Scientist: The surface this nanobody covers on ribonuclease H is a helical patch and its neighbouring loops, rich in tryptophan and lysine. Numbering runs sequentially along each chain, not by an antibody scheme.

The target is: MSPEHPEGDYAYTDGSSLENANPNGGPGGVGVHARINGEIKEWGIGYHKTTNNRMEIRAVIFILEQFEEPTKITVFTDSQYTIDAITKWIHGWKRNNWITGAGLPVKNKDLFEKLDALMKLHDVTLSKVKGHSGIPGNEAADKLAGDAARAPTMDDEGFIPPSQQPKPPPGYTPWWKQRKK

The starting nanobody is: QVQLVESGGGLVQAGGSLRLSCAASGFTFSTYLMAWFRRAPGKEREFVAAIIWNGDTTFYTDSVKGRFTISRDHAKNTVSLQMNSLRPEDTAVYYCAREYPDVPDLTEEYVDYWGQGTRVTVSA

Predicted complex (target, then binder):
Amino acid sequence: MSPEHPEGDYAYTDGSSLENANPNGGPGGVGVHARINGEIKEWGIGYHKTTNNRMEIRAVIFILEQFEEPTKITVFTDSQYTIDAITKWIHGWKRNNWITGAGLPVKNKDLFEKLDALMKLHDVTLSKVKGHSGIPGNEAADKLAGDAARAPTMDDEGFIPPSQQPKPPPGYTPWWKQRKK
Amino acid sequence: QVQLVESGGGLVQAGGSLRLSCAASGFTFSTYLMAWFRRAPGKEREFVAAIIWNGDTTFYTDSVKGRFTISRDHAKNTVSLQMNSLRPEDTAVYYCAREYPDVPDLTEEYVDYWGQGTRVTVSA
């Protein structure tokens, strides 16, 4: 018997932003190219004001939301930020009331809480794919995200413009510094 | 390809000064938190200082506060550690480190890349 290729469902996800450097946010898009029960399905969803990182997270949330019952699926993303956050950093964030090591509220907490719930509901393998590497599914997701960003239809609920991100409180002492002598 | 290259270590007498430098390349320097850690002989690697991506906020371990100053230079993509009033207990290998700003703490667990280290020896 040969386990040389994955069985079951998979999805390639991508997030896009047209004005990623804009301090007030800009148009973005989610793109998904998936095989579900042997059938290729594709989505593109554009958002009026958002960031690239939020679109990357929302793309994974989106595909996981398409299942009515617990499902085994492999999800590909080129977002190391998303992978590290949901598989590693989230544990420390929860322990620390969602405050980063630099004393800032965790960006995108709203989306990561939602993604965490979906990750517990489904059996998800979250895998890294290199962006623009010629992998057909990833290139399809990239195009869908880009096209969607040019035709936004949704508001990104919970989005806080980069220019409005909070600063550390005056006199903040990092919790890890207090814990270690 | 990411690289962090420390320099400026050496032998110095107690009360003296040294300036460590870390040259960064292969990534967008201005988007990362940069830090210095040190490992004294026979001890665990410990946090020394950090500076956030915009240079506005710095952190120091208590034993070096007031004596060490971390800074960054966007034009040269370097982070520096000015070490004044050195003591024999500051003897260690000093490591430059890179971290994402979103990490849950600044301990070595979340360091993304380490430099090779530069040795500082403080004689009595």

How do they meet?

Colleague: The binder's CDR3 loop lies against target K88, W89, G92 and W93 and reaches the loops bearing G101 and W176. CDR2 and the framework add further contacts. All the structures and outcomes here come from computation, not experiment. Each mutant is compared with its parent, the best design up to that point.

Scientist: What does D102V do in the binder's CDR3?

Colleague: D102 rests against target W89, and its backbone hydrogen-bonds to W93. With valine, the modelled interface deteriorates sharply. The mutant has no reliable pose, so I can only infer a cause: valine removes the charge and branches close to the backbone, which may distort the loop.

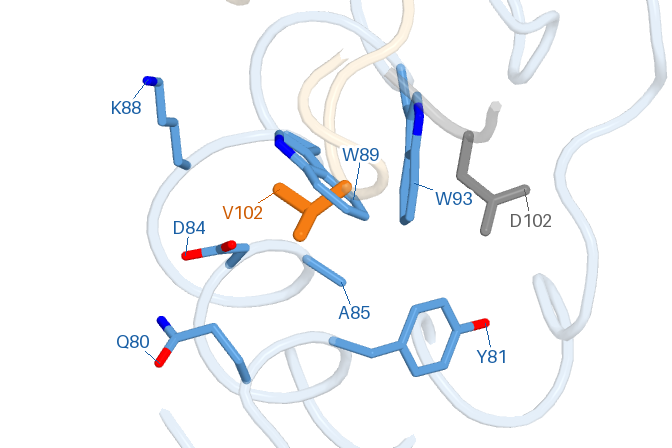
D102V overlaid on the parent's pose near target Y81, W89 and W93, with the old side chain gray, the new one orange and target residues blue. The close-ups each come from a single predicted structure, whose polar contacts are dashed; the text goes by what most predictions agree on, which may be fewer bonds.

Scientist: And L106Y, further along the loop?

Colleague: L106 sits against target G101 and W176. The modelled interface deteriorates, and the tyrosine's contacts are uncertain. Its hydroxyl may be hard to accommodate where a wholly nonpolar side chain sat.

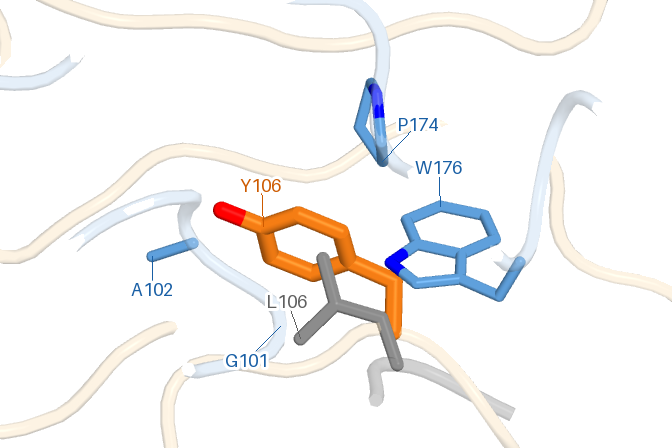
L106Y on the parent's pose, beside target G101, A102 and W176.

Scientist: What about D105F?

Colleague: Binder D105 touches target W175 and W176. Phenylalanine makes the modelled interface deteriorate, leaving no dependable placement. Nearby tryptophans are apparently not enough to make a position suit an aromatic ring.

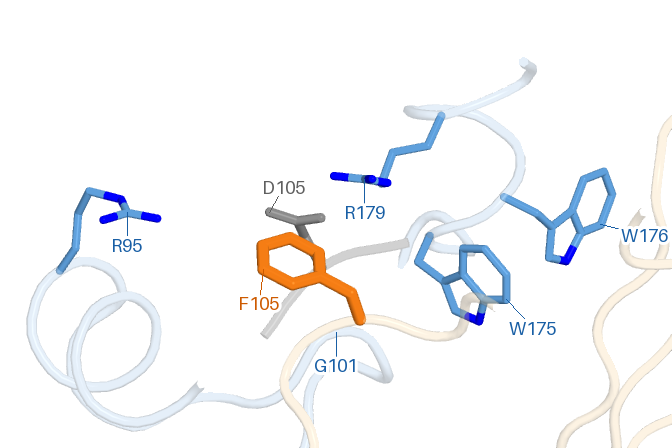
D105F with target W175, W176 and R179.

Scientist: Suppose the charge is reversed, with D105K?

Colleague: This replaces the same aspartate beside the target's tryptophan pair, and the modelled interface deteriorates. The lysine cannot be placed with confidence, but target R95 and R179 are nearby and might repel it.

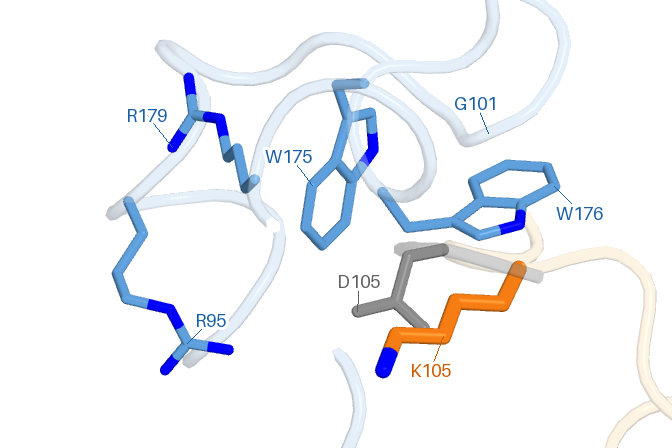
D105K with target R95, W175, W176 and R179.

Scientist: How does F59L/L106M/Y110M fare?

Colleague: F59, in CDR2, touches target A102, Y172 and P174. In CDR3, L106 meets target G101 and W176, while Y110 lies against target K88 and W89. The modelled interface deteriorates, with no trustworthy pose. Losing aromatic surface could matter, though no single substitution can be blamed.

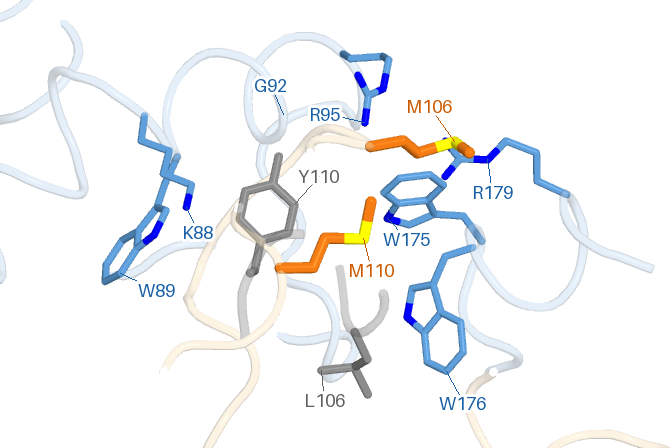
L106M and Y110M on the parent's pose, with target K88, W89 and W176.

Scientist: What if only position 110 changes, as Y110L?

Colleague: Leucine replaces the ring lying against target K88 and W89, and the modelled interface deteriorates. The new contacts are unresolved. A flat ring plausibly covers the lysine's chain and the tryptophan better than a smaller, branched group.

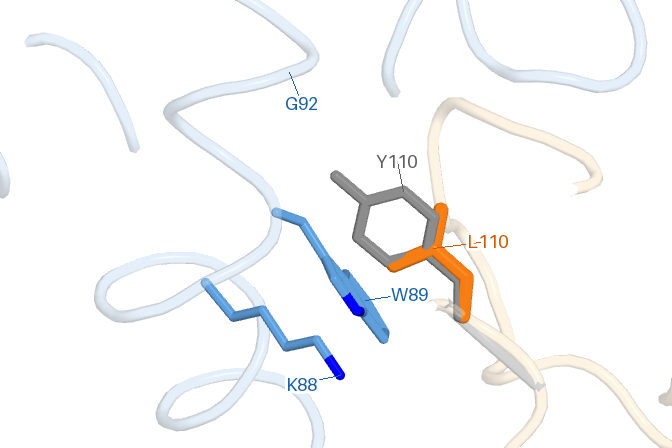
Y110L on the parent's pose, near target K88, W89 and G92.

Scientist: Back at binder position 102, what comes of D102W?

Colleague: The aspartate contacts target W89 and W93. With tryptophan the modelled interface deteriorates, though less than with valine. No clear pose emerges; the large ring may fit poorly, or the acid may be missed.

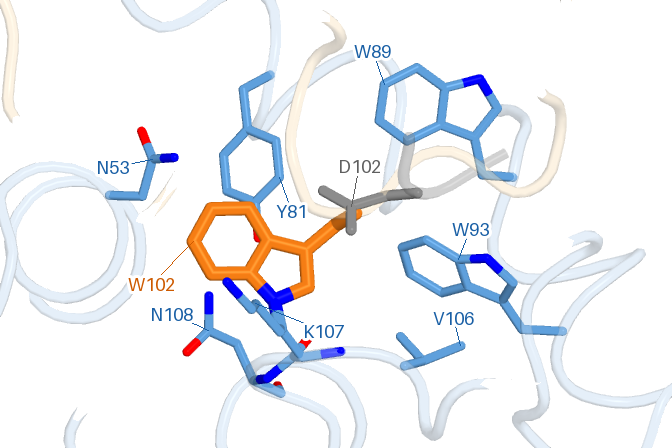
D102W among target Y81, W89, W93 and K107.

Scientist: And D102Y?

Colleague: Tyrosine takes that same place by target W89 and W93. Again the modelled interface deteriorates and the binding arrangement is uncertain. A hydroxyl on a rigid ring seems a poor stand-in for a carboxylate.

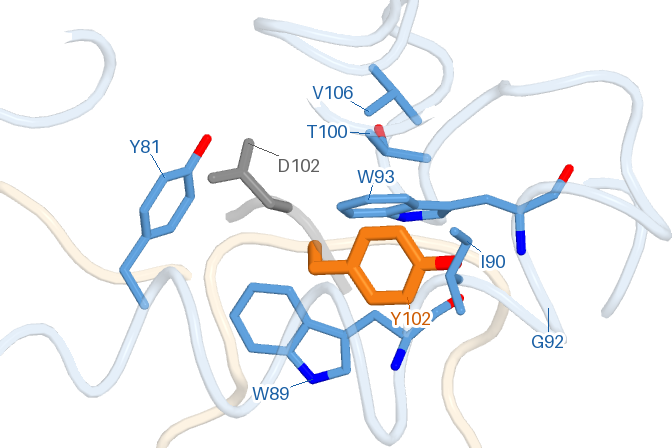
D102Y on the parent's pose, with target Y81, W89 and W93.

Scientist: What happens next door with V103Q?

Colleague: V103 presses on target W89 and forms a backbone-to-backbone hydrogen bond with target G101. The substitution causes the modelled interface to deteriorate. Without a reliable pose, I can only suggest that compact, nonpolar valine seats this backbone better than flexible, polar glutamine.

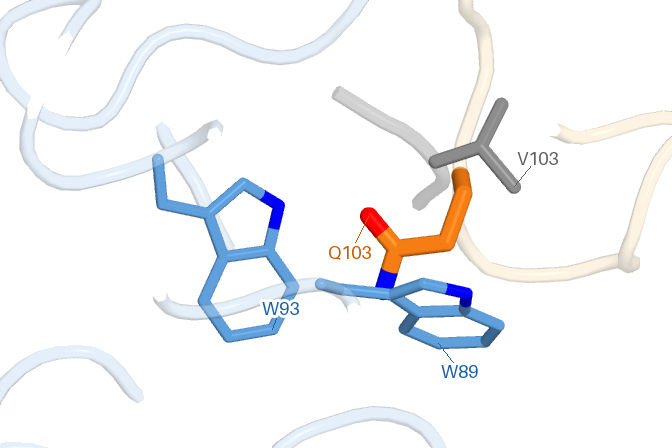
V103Q on the parent's pose, beside target W89 and W93.

Scientist: How about a small residue at 105, D105S?

Colleague: The aspartate lies by target W175 and W176. With serine the modelled interface deteriorates, and its contacts cannot be assigned. Since aromatic, positive and small polar replacements all fall behind, the negative charge may be what counts.

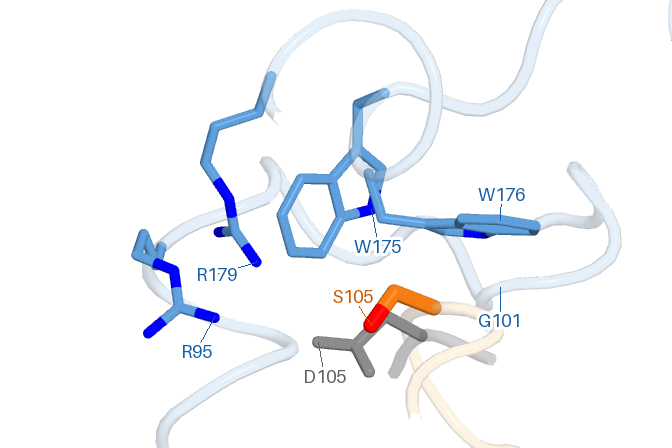
D105S on the parent's pose, near target W175, W176 and R179.

Scientist: What does D102E give?

Colleague: It lengthens the acid at target W89 and W93 by one methylene. The modelled interface improves, and this mutant becomes the parent. E102 keeps the W89 contact and the backbone bond to W93, and also reaches target Y81. Extra reach with the charge preserved is the likely benefit.

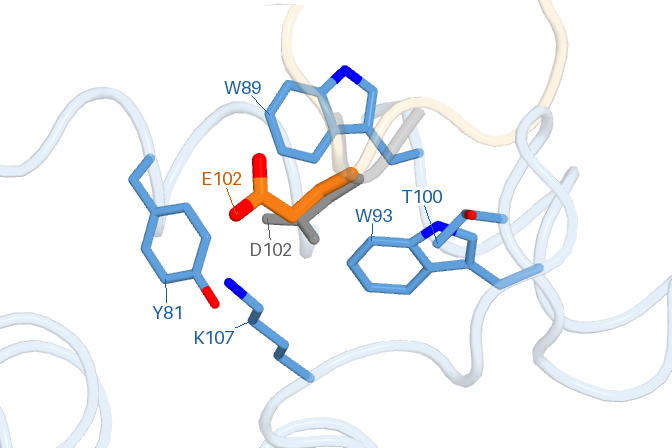
D102E with target Y81, W89, W93 and K107.

Scientist: On that parent, what is the effect of Y100D?

Colleague: Y100, in CDR3, leans on target W89. The modelled interface deteriorates greatly, and no convincing pose remains. The substitution removes a ring and puts another acid near binder E99 and E102, so lost packing or crowded charges could be responsible.

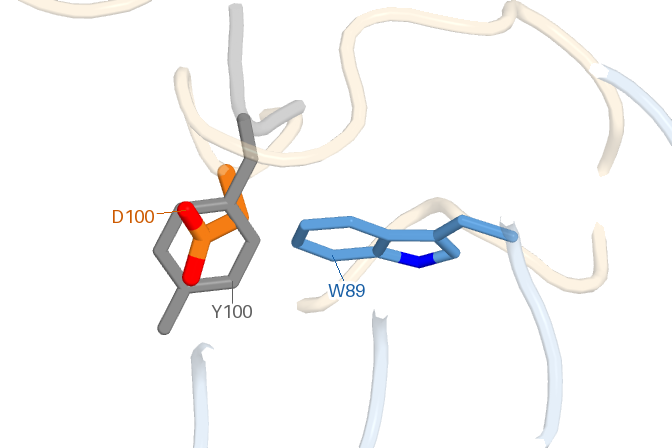
Y100D on the parent's pose, next to target W89.

Scientist: And F59Y/P104T/D105K?

Colleague: In this parent, F59 touches target A102 and P174, while D105 only grazes target G101, W175 and W176. Binder P104 nestles against target W89, G92 and W93, with its backbone bonded to G101 and W175. The modelled interface deteriorates severely, without a dependable pose. Losing proline's rigidity may contribute, but D105K is already unfavorable in the starting design, and the effects cannot be separated.

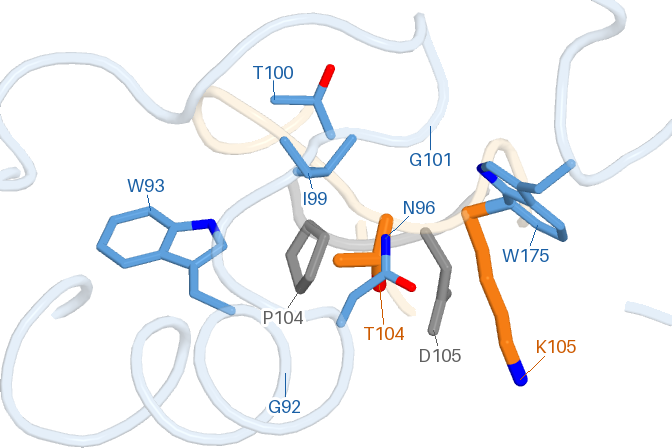
P104T and D105K with target G92, W93, G101 and W175.

Scientist: What about F29L/P104V/D105K?

Colleague: F29, in CDR1, has no persistent target contact. P104 is the proline against the target's helix, and D105 skims the adjacent loops. Here too the modelled interface deteriorates sharply and the pose is uncertain. Valine is nonpolar but lacks proline's backbone constraint, which might matter, although the accompanying substitutions cloud that reading.

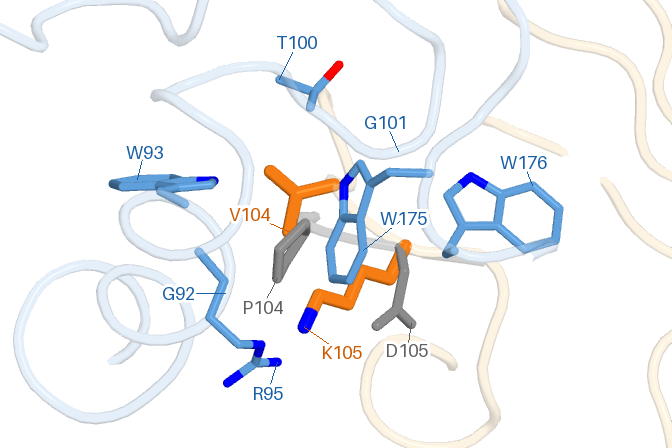
P104V and D105K on the parent's pose, with target G92, W93, W175 and W176.

Scientist: How does W53G/E99L/Y100D turn out?

Colleague: W53, in CDR2, touches target L104. In CDR3, E99 has no lasting target contact and Y100 rests on target W89. The modelled interface improves greatly, and all three substitutions pass into the new parent.

Neither G53 nor L99 holds a steady contact, while D100 still meets target W89. Binder E102 gains a hydrogen bond to the backbone of target K107, and binder D105 gains a salt bridge to target R179. E102's contact with target Y81 goes, as does the backbone bond from binder Y60 to target K177.

Y100D alone is strongly unfavorable in the same parent, so context matters. Perhaps removing E99's charge makes an acid at 100 acceptable, or removing W53's bulk lets the loops settle differently. No one substitution can take the credit.

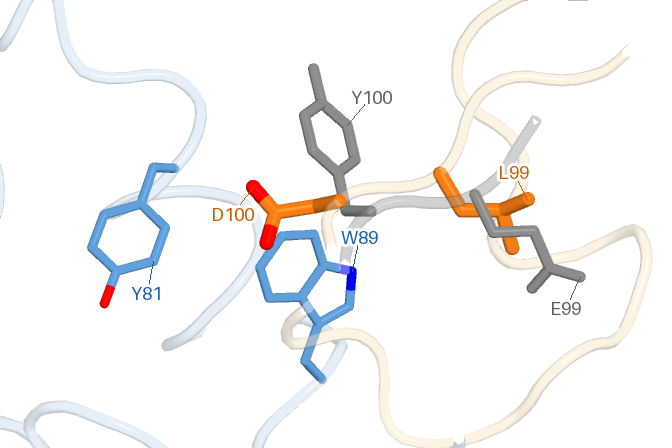
Y100D and E99L with target Y81 and W89.

Scientist: What does L106F do from there?

Colleague: L106 still lies against target G101 and W176. With phenylalanine the modelled interface improves, and the substitution is carried forward. F106 keeps those contacts and adds target A102. Binder Y60 regains its bond to target K177, binder D105 trades its salt bridge for contact with target W176, and binder F59 loses its contact with that tryptophan.

A flat, nonpolar ring probably covers these small target residues well. The contrast with tyrosine points to the hydroxyl, though that mutant has a different parent.

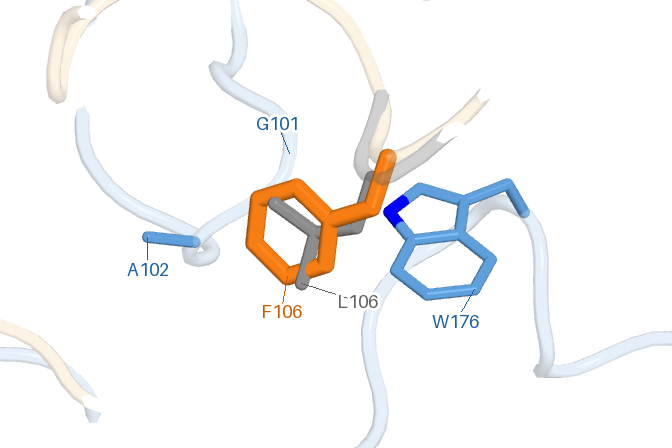
L106F with target G101, A102 and W176.

Scientist: And F59Y/P101Q/E102M?

Colleague: F59 contacts target A102 and P174, and binder P101 just brushes target T100. E102 lies against target W89 and K107, with hydrogen bonds to W93 and K107. The modelled interface deteriorates, so the parent stays.

Y59 adds a hydrogen bond to target A102's backbone and a contact with W176, while Q101 still only brushes target T100. M102 adds packing against target T100 and V106 but loses the bond to K107's backbone. Binder E109 also loses its backbone bond to target K88. Those lost bonds, or a looser loop without the proline, may outweigh the additions.

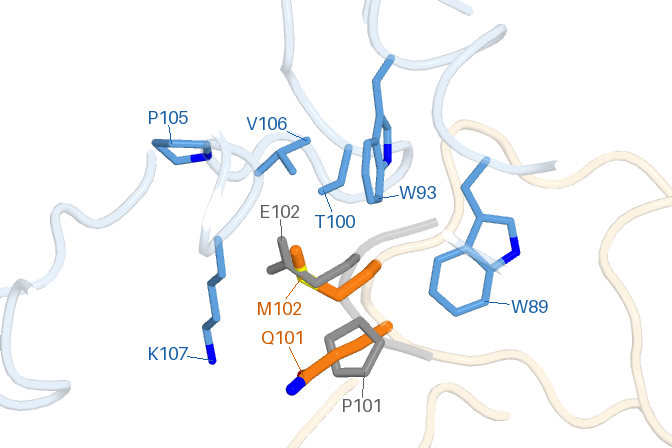
E102M and P101Q with target W89, T100, V106 and K107.

Scientist: What happens with E109Y?

Colleague: E109, in CDR3, hydrogen-bonds to target K88 through its backbone. The modelled interface is essentially unchanged, and the parent is retained. Y109 keeps that bond and lies against K88, while framework F47 loses contact with target W176. A backbone interaction probably leaves some freedom in the side chain.

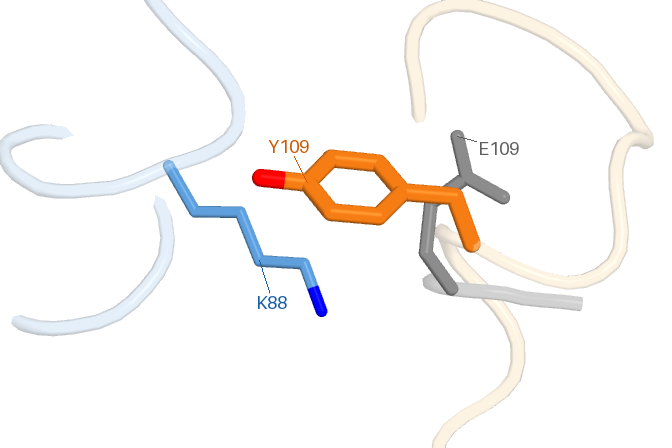
E109Y beside target K88.

Scientist: Which design comes out best overall?

Colleague: The one carrying W53G/E99L/Y100D/D102E/L106F, whose modelled interface is greatly improved over the start and confidently predicted.

Its sequence is: QVQLVESGGGLVQAGGSLRLSCAASGFTFSTYLMAWFRRAPGKEREFVAAIIGNGDTTFYTDSVKGRFTISRDHAKNTVSLQMNSLRPEDTAVYYCARLDPEVPDFTEEYVDYWGQGTRVTVSA

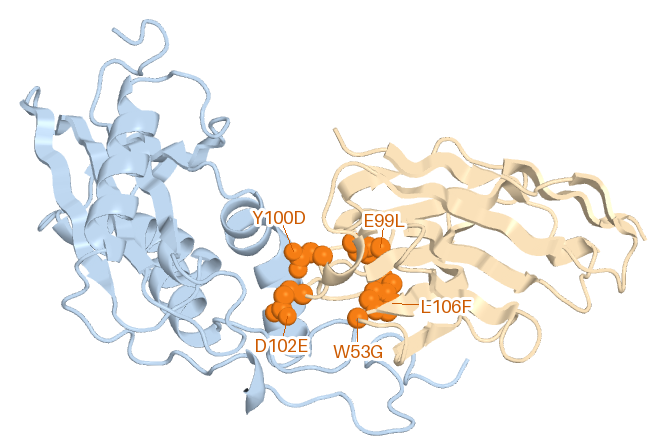
The whole final complex, with the target pale blue, the binder pale orange and side chains that differ from the start as orange spheres.

Scientist: So what does this target want from a binder?

Colleague: The predictions favor a CDR3 gathered around target W89, with compact V103 and rigid P104 presenting their backbones to target G101. They favor glutamate at binder 102, long enough to reach the backbone of target K107, and aspartate at binder 105. Aromatic rings suit two flanking positions: phenylalanine at 106 against target G101, A102 and W176, and tyrosine at 110 against target K88 and W89. Binder F47, F59 and Y60 support these along the target loop from P174 to K177, while binder 109 accepts either glutamate or tyrosine.

The predictions argue against valine or large rings at binder 102, glutamine at 103, losing the acid at 105, tyrosine at 106 and leucine at 110. Replacing P104 looks risky, though that evidence comes only from combined substitutions. Aspartate at 100 is favored only in company with G53 and L99, so those three are best kept together.